User: The target is a WD40 repeat-like protein from Rhizoctonia solani.

Target sequence: MVVHEGHTDTINSVTFSPDGKSVVSGSDDNTVRMWNANSSSPIGEPLEGHSSYVQSVSYSPLGNLIASGSWDNTIRLWDPSTGQQSGDILKGDHTFFSVAFAPDAKLIASGGGSSYSPTGSAVQLWDVQTRKAALILT

Starting nanobody, numbered sequentially: QVQLVESGGGLVQAGGSLRLSCVVSGSISKKPIMGWYRQAPGKQRELVAAINPADVTYYVDSVKGRFTISKDNAKKTVYLQMNSLKPEDTADYFCNLEDYGYPRTDVWGQGTQVTVSS

Folding the sequences together gives this model.
């Protein structure tokens, strides 16, 4: 039986909104999707923009942003209330395998890279307000 | 099970060009990262270039603008086009596959020699 109401490929990452009422997911189908936690139904349309696998998602503790890290070497930020990309793309020189908001929502930590990345395997911190890299931890 | 066979090395004068090929045999997932490394005598193996499934490429600074990595999925082949070659590019060149499927695997070819004369 092949009945599917959402993602068309592997789901790599899921997380709850801070109020627990929704779930966000990232997939090898290049999309981020939002779901009602109580009804299992989708919220809005898929969040499209990534040109490759979405490996990790994180929800801001303020409830106002979703971050997605991708094999397309970008982190994108999304407004969950509109379903649209919010502000500038965070561009790196490596695959972003993991993203996470800081508890005060002012920073995003990203993990990524590989032996193939010019930066190597690194943790980067990004300033949410400016959309710019703040620090590289090696 | 998965094997990589490099070809295309040889002797070339400085300023010349070579194209390396790496043919993959066996099964790979949809999450391979493939790349080229090089190793000069007495030196450690170093990354040269890599390409992911989205055709996003990575290059070490010393080859940017001179080398181009590409792939042909139908032929299961990864290429390294090397232009404007310098004597310091002389090395054994190795193809590598890091397959991020399950299980994760890391496979190396046996290498192809590139010699750039001045």
């Amino acid at each position: 039986m092949v009945v599917h109401e959402g993602h068309t490929d592997t789901i790599n990452s899921v997380t709850f909104s801070p109020d627990g009422k929704s779930v966000v997911s990232g997939s090898d189908d290049n999309t981020v999707r939002m779901w009602n936690a109580n009804s299992s139904s989708p919220i809005g349309e898929p969040l499209e923009g990534h040109s490759s696998y979405v490996q990790s998602v994180s929800y801001s503790p303020l409830g106002n942003l979703i971050a997605s890290g991708s094999w397309d070497n970008t982190i994108r930020l999304w407004d969950p209330s509109t379903g649209q990309q919010s502000g500038d793309i965070l561009k790196g020189d490596h695959t972003f395998f993991s993203v996470a908001f800081a508890p005060d929502a002012k920073l995003i930590a990203s993990g990524g890279g590989s032996s193939y990345s010019p930066t190597g395997s690194a943790v980067q911190l990004w300033d949410v307000q400016t959309r710019k890299a703040a620090l590289i931890l090696t | 099970q998965v094997q990589l066979v490099e070809s295309g090395g040889g002797l070339v004068q400085a300023g010349g060009s070579l194209r390396l090929s790496c043919v993959v045999s066996g099964s790979i997932s949809k999450k391979p990262i493939m790349g080229w490394y090089r190793q000069a005598p007495g030196k450690q193996r170093e990354l040269v270039a890599a390409i992911n499934p989205a055709d996003v490429t990575y290059y070490v600074d010393s080859v940017k603008g001179r080398f181009t990595i590409s792939k042909d999925n139908a032929k299961k082949t990864v290429y390294l086009q090397m232009n404007s070659l310098k004597p310091e590019d002389t090395a054994d060149y190795f193809c590598n596959l890091e397959d991020y499927g399950y299980p994760r695997t890391d496979v190396w070819g046996q290498g192809t020699q590139v010699t750039v004369s001045s």

Reply: The structures and binding effects here are model predictions, and experiments might show something different.

User: What does G35D/E98H do to the nanobody?

Reply: It is predicted to be deleterious. Gly35 in CDR1 only grazes the target's Tyr116, while Glu98 in CDR3 hydrogen-bonds to the target's Ser115. With both replaced, no reliable pose emerges, and neither edit can be singled out. The starting design remains the incumbent.

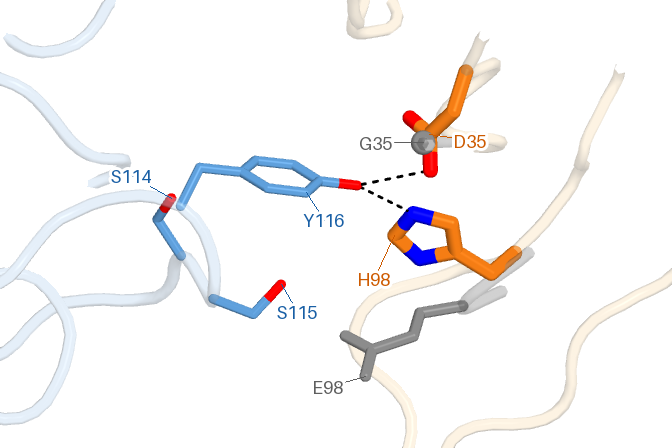
G35D/E98H near target Ser114, Ser115 and Tyr116, with old side chains in gray, new ones in orange and target residues in blue. Dashes in these pictures mark polar contacts in a single prediction; the text goes by what most predictions agree on, which may be fewer bonds.

User: And E98G alone?

Reply: Predicted affinity is lower. Glycine has no side chain to accept a hydrogen bond from the target's Ser115, and the binder's placement becomes uncertain. This suggests the carboxylate helps anchor CDR3 to that loop.

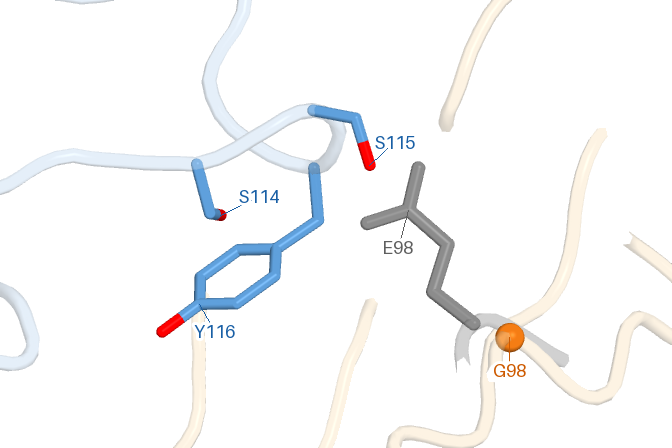
E98G near target Ser114, Ser115 and Tyr116.

User: What about N52P/L97N?

Reply: This candidate is predicted to bind more weakly, with no dependable pose. Asn52 in CDR2 hydrogen-bonds to the backbone of the target's Trp71, while Leu97 in CDR3 makes no lasting contact. Proline could distort CDR2, or losing leucine could unsettle CDR3.

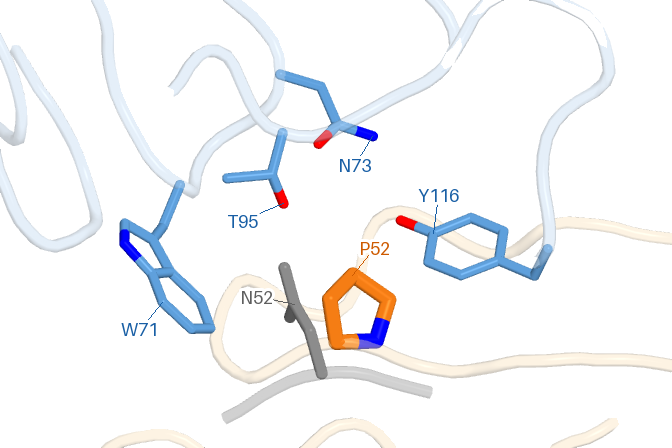
N52P near target Trp71, Asn73, Thr95 and Tyr116.

User: How does Y58G fare?

Reply: It is predicted to be neutral, so the incumbent stays. Tyr58 in CDR2 lies against the target's Tyr116, Ser117 and Pro118. Glycine gives that up, while the binder's Asn52 gains a hydrogen bond to the target's Thr95. The aromatic ring appears dispensable.

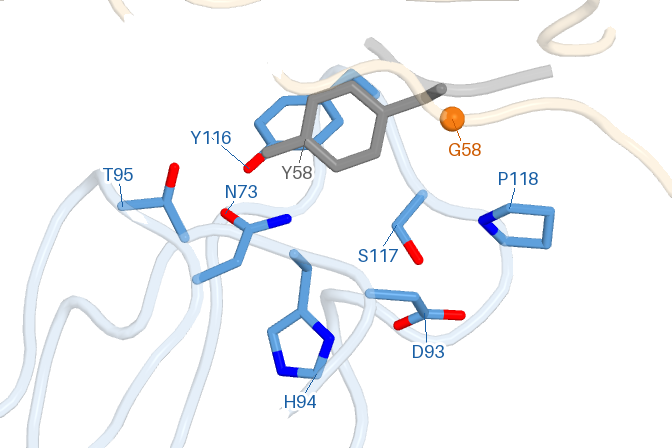
Y58G near target Tyr116, Ser117 and Pro118.

User: What happens with A50Y?

Reply: Predicted affinity is about the same. Like alanine, tyrosine at this CDR2 position rests on the target's Tyr116, but the binder's Tyr58 loses its contact with that ring. One contact may simply replace another.

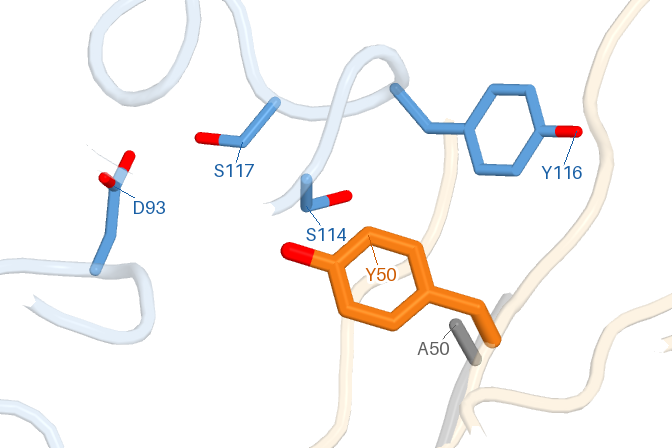
A50Y near target Asp93, Ser114 and Tyr116.

User: And N52G?

Reply: The edit is predicted to be neutral. The binder loses the hydrogen bond from position 52 to the target's Trp71 backbone, and another from its Lys31 to the target's Gln55. Neither seems essential in this design.

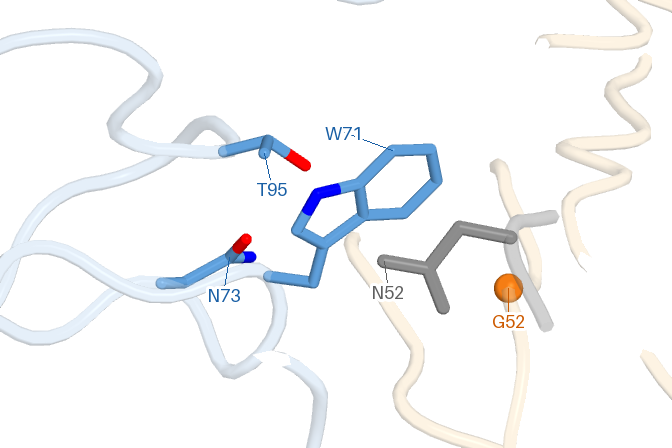
N52G near target Trp71, Asn73 and Thr95.

User: What does I33W do?

Reply: It is predicted to weaken binding. Ile33 in CDR1 nestles against the target's Trp71 and Tyr116, whereas the tryptophan variant has no well-defined pose. A large, rigid ring may fit poorly between those aromatic side chains.

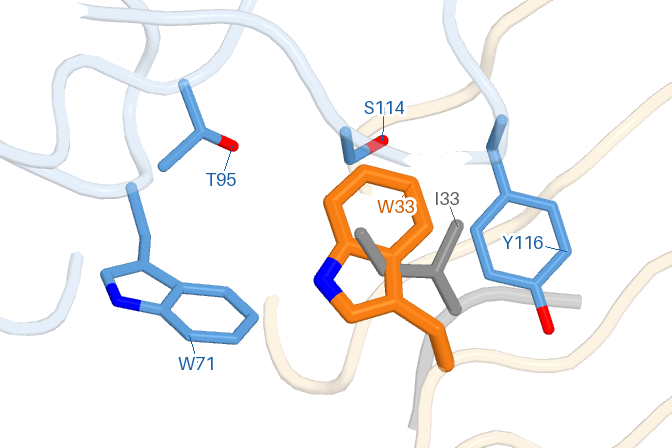
I33W near target Trp71 and Tyr116.

User: How about G35R/A54Y?

Reply: The pair is predicted to be deleterious. The binder's Gly35 only brushes the target's Tyr116, as Ala54 in CDR2 does the target's Ser52. With both enlarged, the complex cannot be placed reliably. Crowding at either site is plausible.

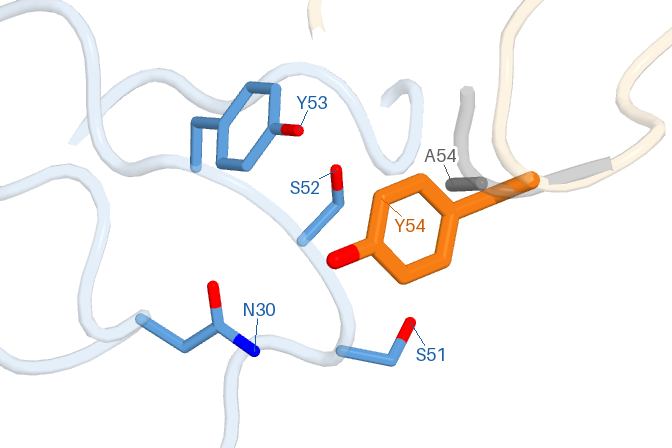
A54Y near target Ser51, Ser52 and Tyr53.

User: What is the effect of K30I?

Reply: Predicted affinity drops. Lys30 in CDR1 forms a salt bridge with the target's Asp9 and hydrogen-bonds through its backbone to the target's Tyr53. Isoleucine leaves the pose in doubt, probably because it offers this acidic patch no positive charge.

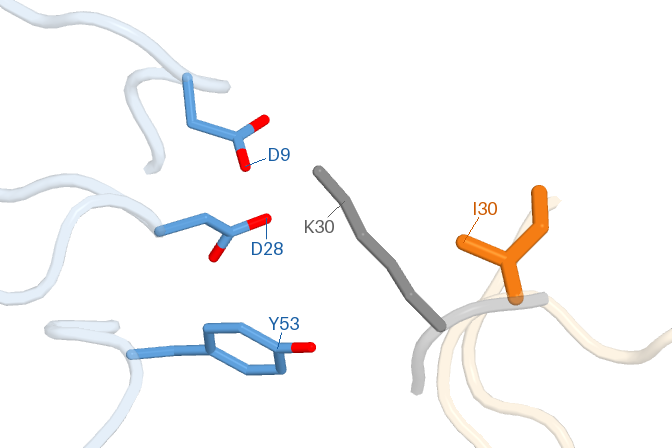
K30I near target Asp9, Asp28 and Tyr53, with the variant laid onto the earlier design's pose.

User: And N52Q/E98D?

Reply: This candidate is predicted to bind far more tightly and becomes the incumbent. The longer Gln52 keeps the bond to the target's Trp71 backbone, adds hydrogen bonds to the target's Asn73 and Tyr116, and leans on Tyr116. The shorter Asp98 still bonds to the target's Ser115 and now also packs against it.

Meanwhile, the binder's Lys31 loses its bond to the target's Gln55, and its Val56 leaves the target's Asn73. Better-matched side-chain lengths may explain the gain, but neither edit is tested alone.

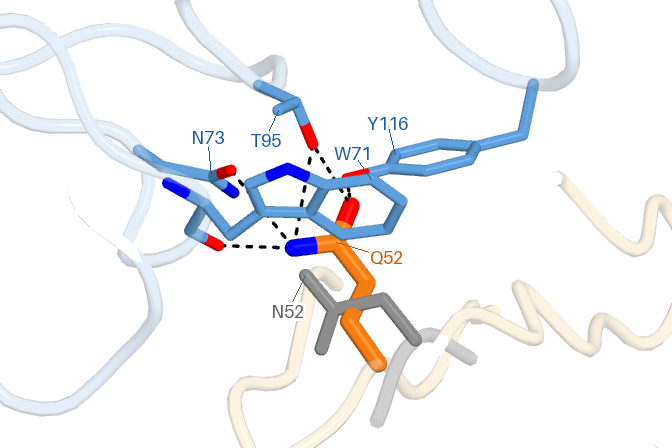
N52Q near target Trp71, Asn73, Thr95 and Tyr116.

User: What does K31R do on that background?

Reply: It is predicted to be beneficial and is carried forward. Arginine at this CDR1 position keeps lysine's salt bridge to the target's Asp28 and its packing on the target's Tyr53 and Trp71. It adds a hydrogen bond to the target's Asn12, which the preceding incumbent lacks, and the binder's Tyr100 now touches the target's Gly113. The flat guanidinium group, rich in hydrogen-bond donors, seems well suited to a site both polar and aromatic.

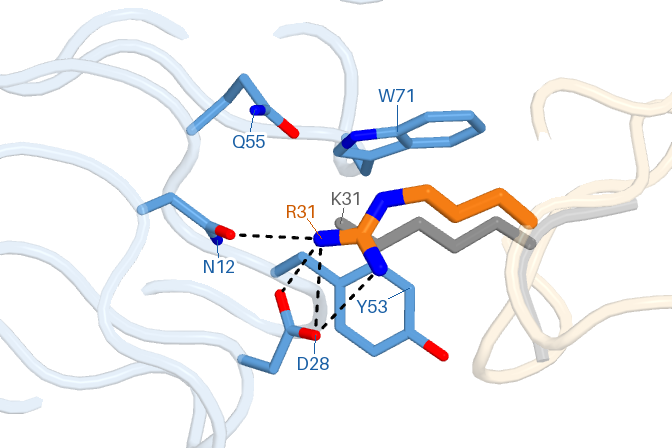
K31R near target Asn12, Asp28, Tyr53 and Trp71.

User: How does Y58V fare?

Reply: Predicted affinity is higher, making this the incumbent. By now the binder's Tyr58 lies against the target's Asp93 and Tyr116, and valine retains only the Tyr116 contact. A compact hydrophobic group may be all this spot needs, though the contacts alone do not explain the gain.

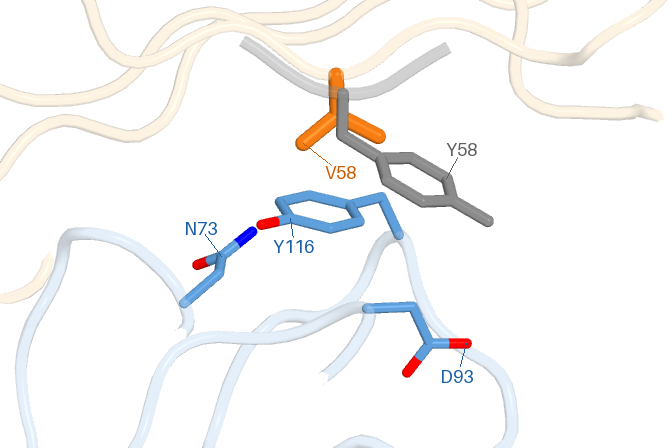
Y58V near target Asn73, Asp93 and Tyr116.

User: What about N96R/Y102L?

Reply: Predicted binding is essentially unchanged, so neither edit is kept. Neither CDR3 residue has a steady target contact in the incumbent. Arg96 reaches the backbone of the target's Ser115, while Leu102 stays unengaged. Other contacts appear, including a hydrogen bond from the binder's Gln52 to the target's Thr95, without a net benefit.

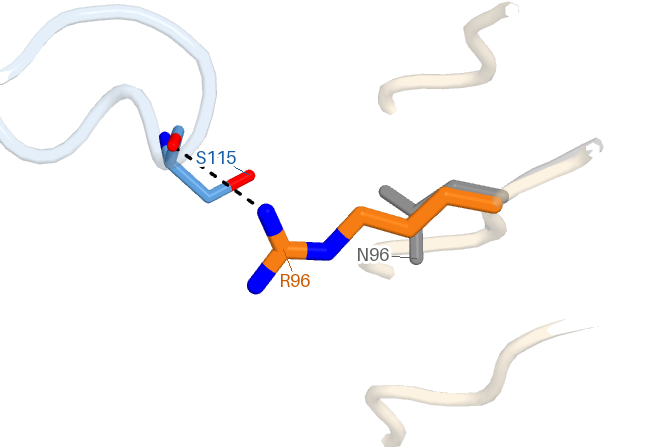
N96R near target Ser115.

User: And Q52V/P53W?

Reply: The combination is predicted to be strongly deleterious, and no trustworthy pose remains. Valine cannot make Gln52's side-chain hydrogen bonds to the target's Trp71, Asn73 and Tyr116. Tryptophan replaces Pro53 in CDR2, which sits against the target's Tyr53 and Trp71 and makes a backbone hydrogen bond to the target's Ser52. Either change could be responsible.

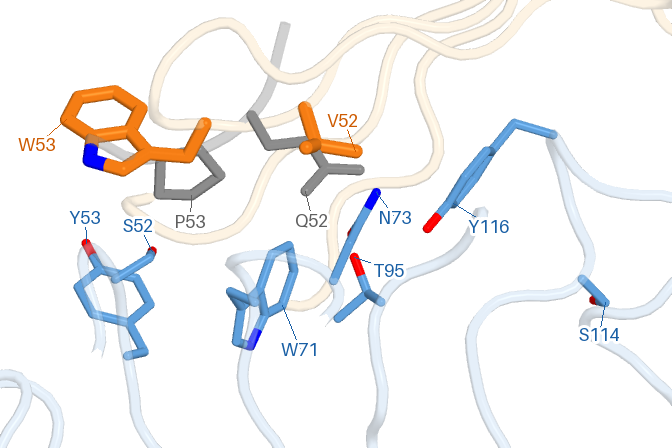
Q52V/P53W near target Ser52, Tyr53, Trp71, Asn73 and Tyr116.

User: What does P53K do by itself?

Reply: It is predicted to bind much more weakly. Lysine bonds to the backbone of the target's Ser51 but gives up proline's aromatic packing. The binder's Gln52 loses the target's Asn73 and Tyr116 and gains a bond to the target's Ser52. New contacts from the binder's Lys30 and Tyr37 do not compensate. Proline's compact ring probably both fits this surface and holds CDR2 in shape.

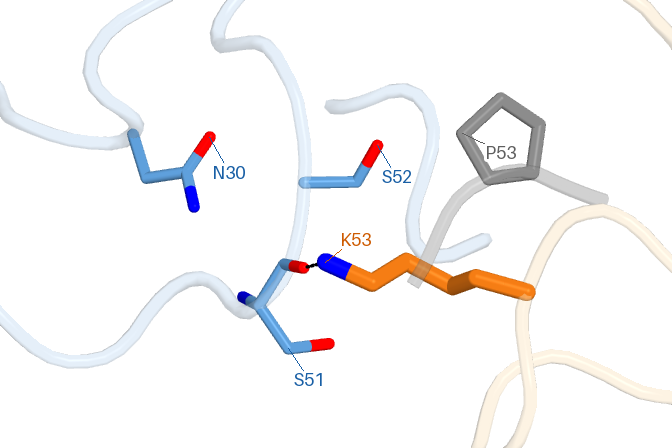
P53K near target Asn30, Ser51 and Ser52, with the old binder laid onto the new pose.

User: How about P32A/V56L?

Reply: The pair is predicted to be neutral and is not kept. Position 32 in CDR1 has no persistent target contact either way, and Leu56 in CDR2 touches the target's Asp72 just as valine does. Among small shifts elsewhere, the binder's Tyr100 trades a bond to the target's Gly113 backbone for one to the Ser114 backbone.

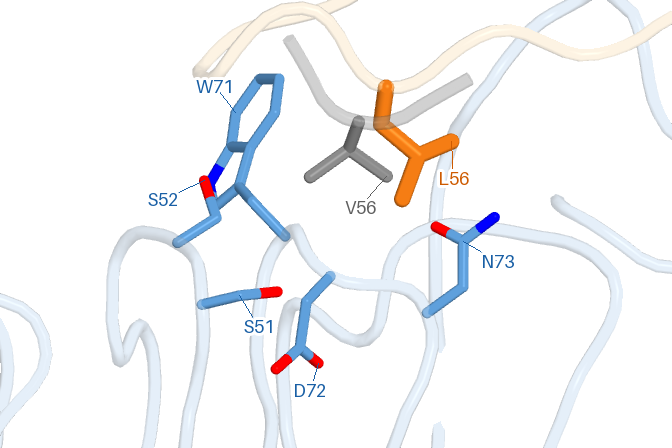
V56L near target Trp71, Asp72 and Asn73.

User: What happens with I33F?

Reply: Predicted affinity is lower. Phenylalanine keeps isoleucine's contacts with the target's Trp71, Ser114 and Tyr116 and also reaches the target's Thr95 and Phe97, while the binder's Gln52 gains a bond to Thr95. Those additions do not explain the loss. Together with I33W, the result suggests that aromatic bulk strains the fit.

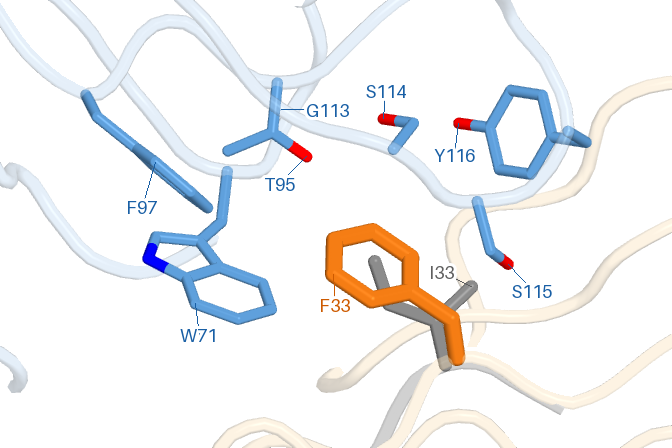
I33F near target Trp71, Thr95, Phe97, Ser114 and Tyr116.

User: And K30L/A50K?

Reply: This candidate is predicted to bind far more weakly. Leu30 keeps the backbone bond to the target's Tyr53 but loses the salt bridges that lysine now makes to the target's Asp9 and Asp28. Lys50 trades packing on the target's Tyr116 for hydrogen bonds to the target's Ser114 and Asp93 backbone.

The binder's Ile33, Leu47 and Gln52 also lose contacts with Tyr116, although its Trp108 picks up that residue. Both the missing charge and the disturbed packing may contribute.

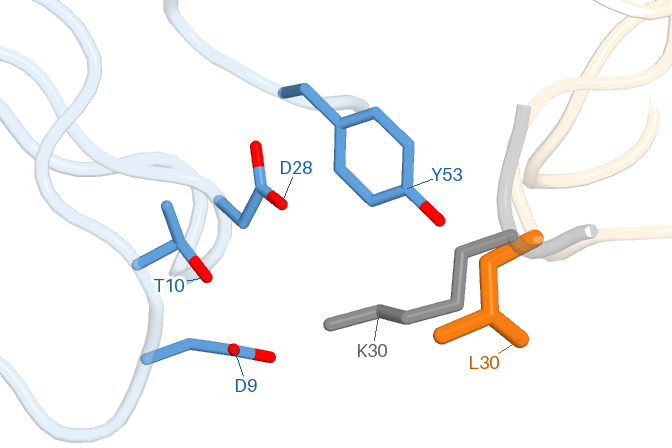
K30L near target Asp9, Asp28 and Tyr53.

User: Which design comes out best, and what does this target want?

Reply: The best carries K31R/N52Q/Y58V/E98D. It is predicted to bind far more tightly than the start, with a confidently modelled interface.

Final sequence: QVQLVESGGGLVQAGGSLRLSCVVSGSISKRPIMGWYRQAPGKQRELVAAIQPADVTVYVDSVKGRFTISKDNAKKTVYLQMNSLKPEDTADYFCNLDDYGYPRTDVWGQGTQVTVSS

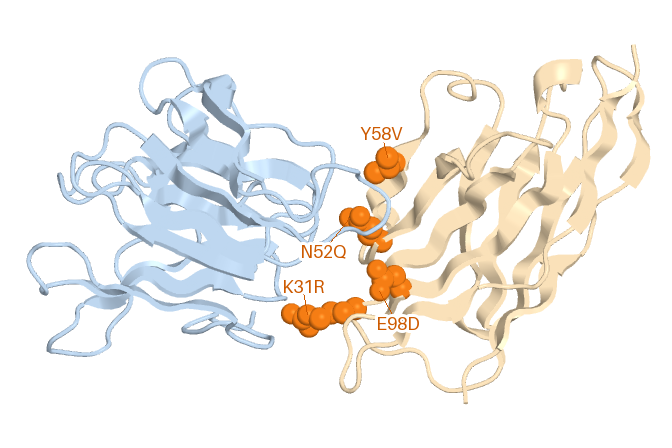
The final complex, with the target in pale blue, the binder in pale orange and side chains that differ from the start as orange spheres.

The predictions favor positive charge in CDR1, with Lys30 facing the target's Asp9 and Asp28, and Arg31 reaching its Asp28 and Asn12. Around the target's Tyr53, Trp71 and Tyr116, they favor modest nonpolar side chains: the binder's Ile33, Ala50, Pro53 and Val58, alongside framework Leu47. The binder's Tyr100, never varied, covers the target's Trp71 and Phe97.

They also favor Gln52 and Asp98 as a pair, the amide linking the target's Trp71, Asn73 and Tyr116 and the acid holding its Ser115.

The predictions argue against aromatics at binder position 33, a hydrophobic replacement for Lys30, lysine in place of Pro53 and glycine at 98. Enlarging Gly35 and putting lysine at 50 are also suspect, though both are tested only alongside other edits.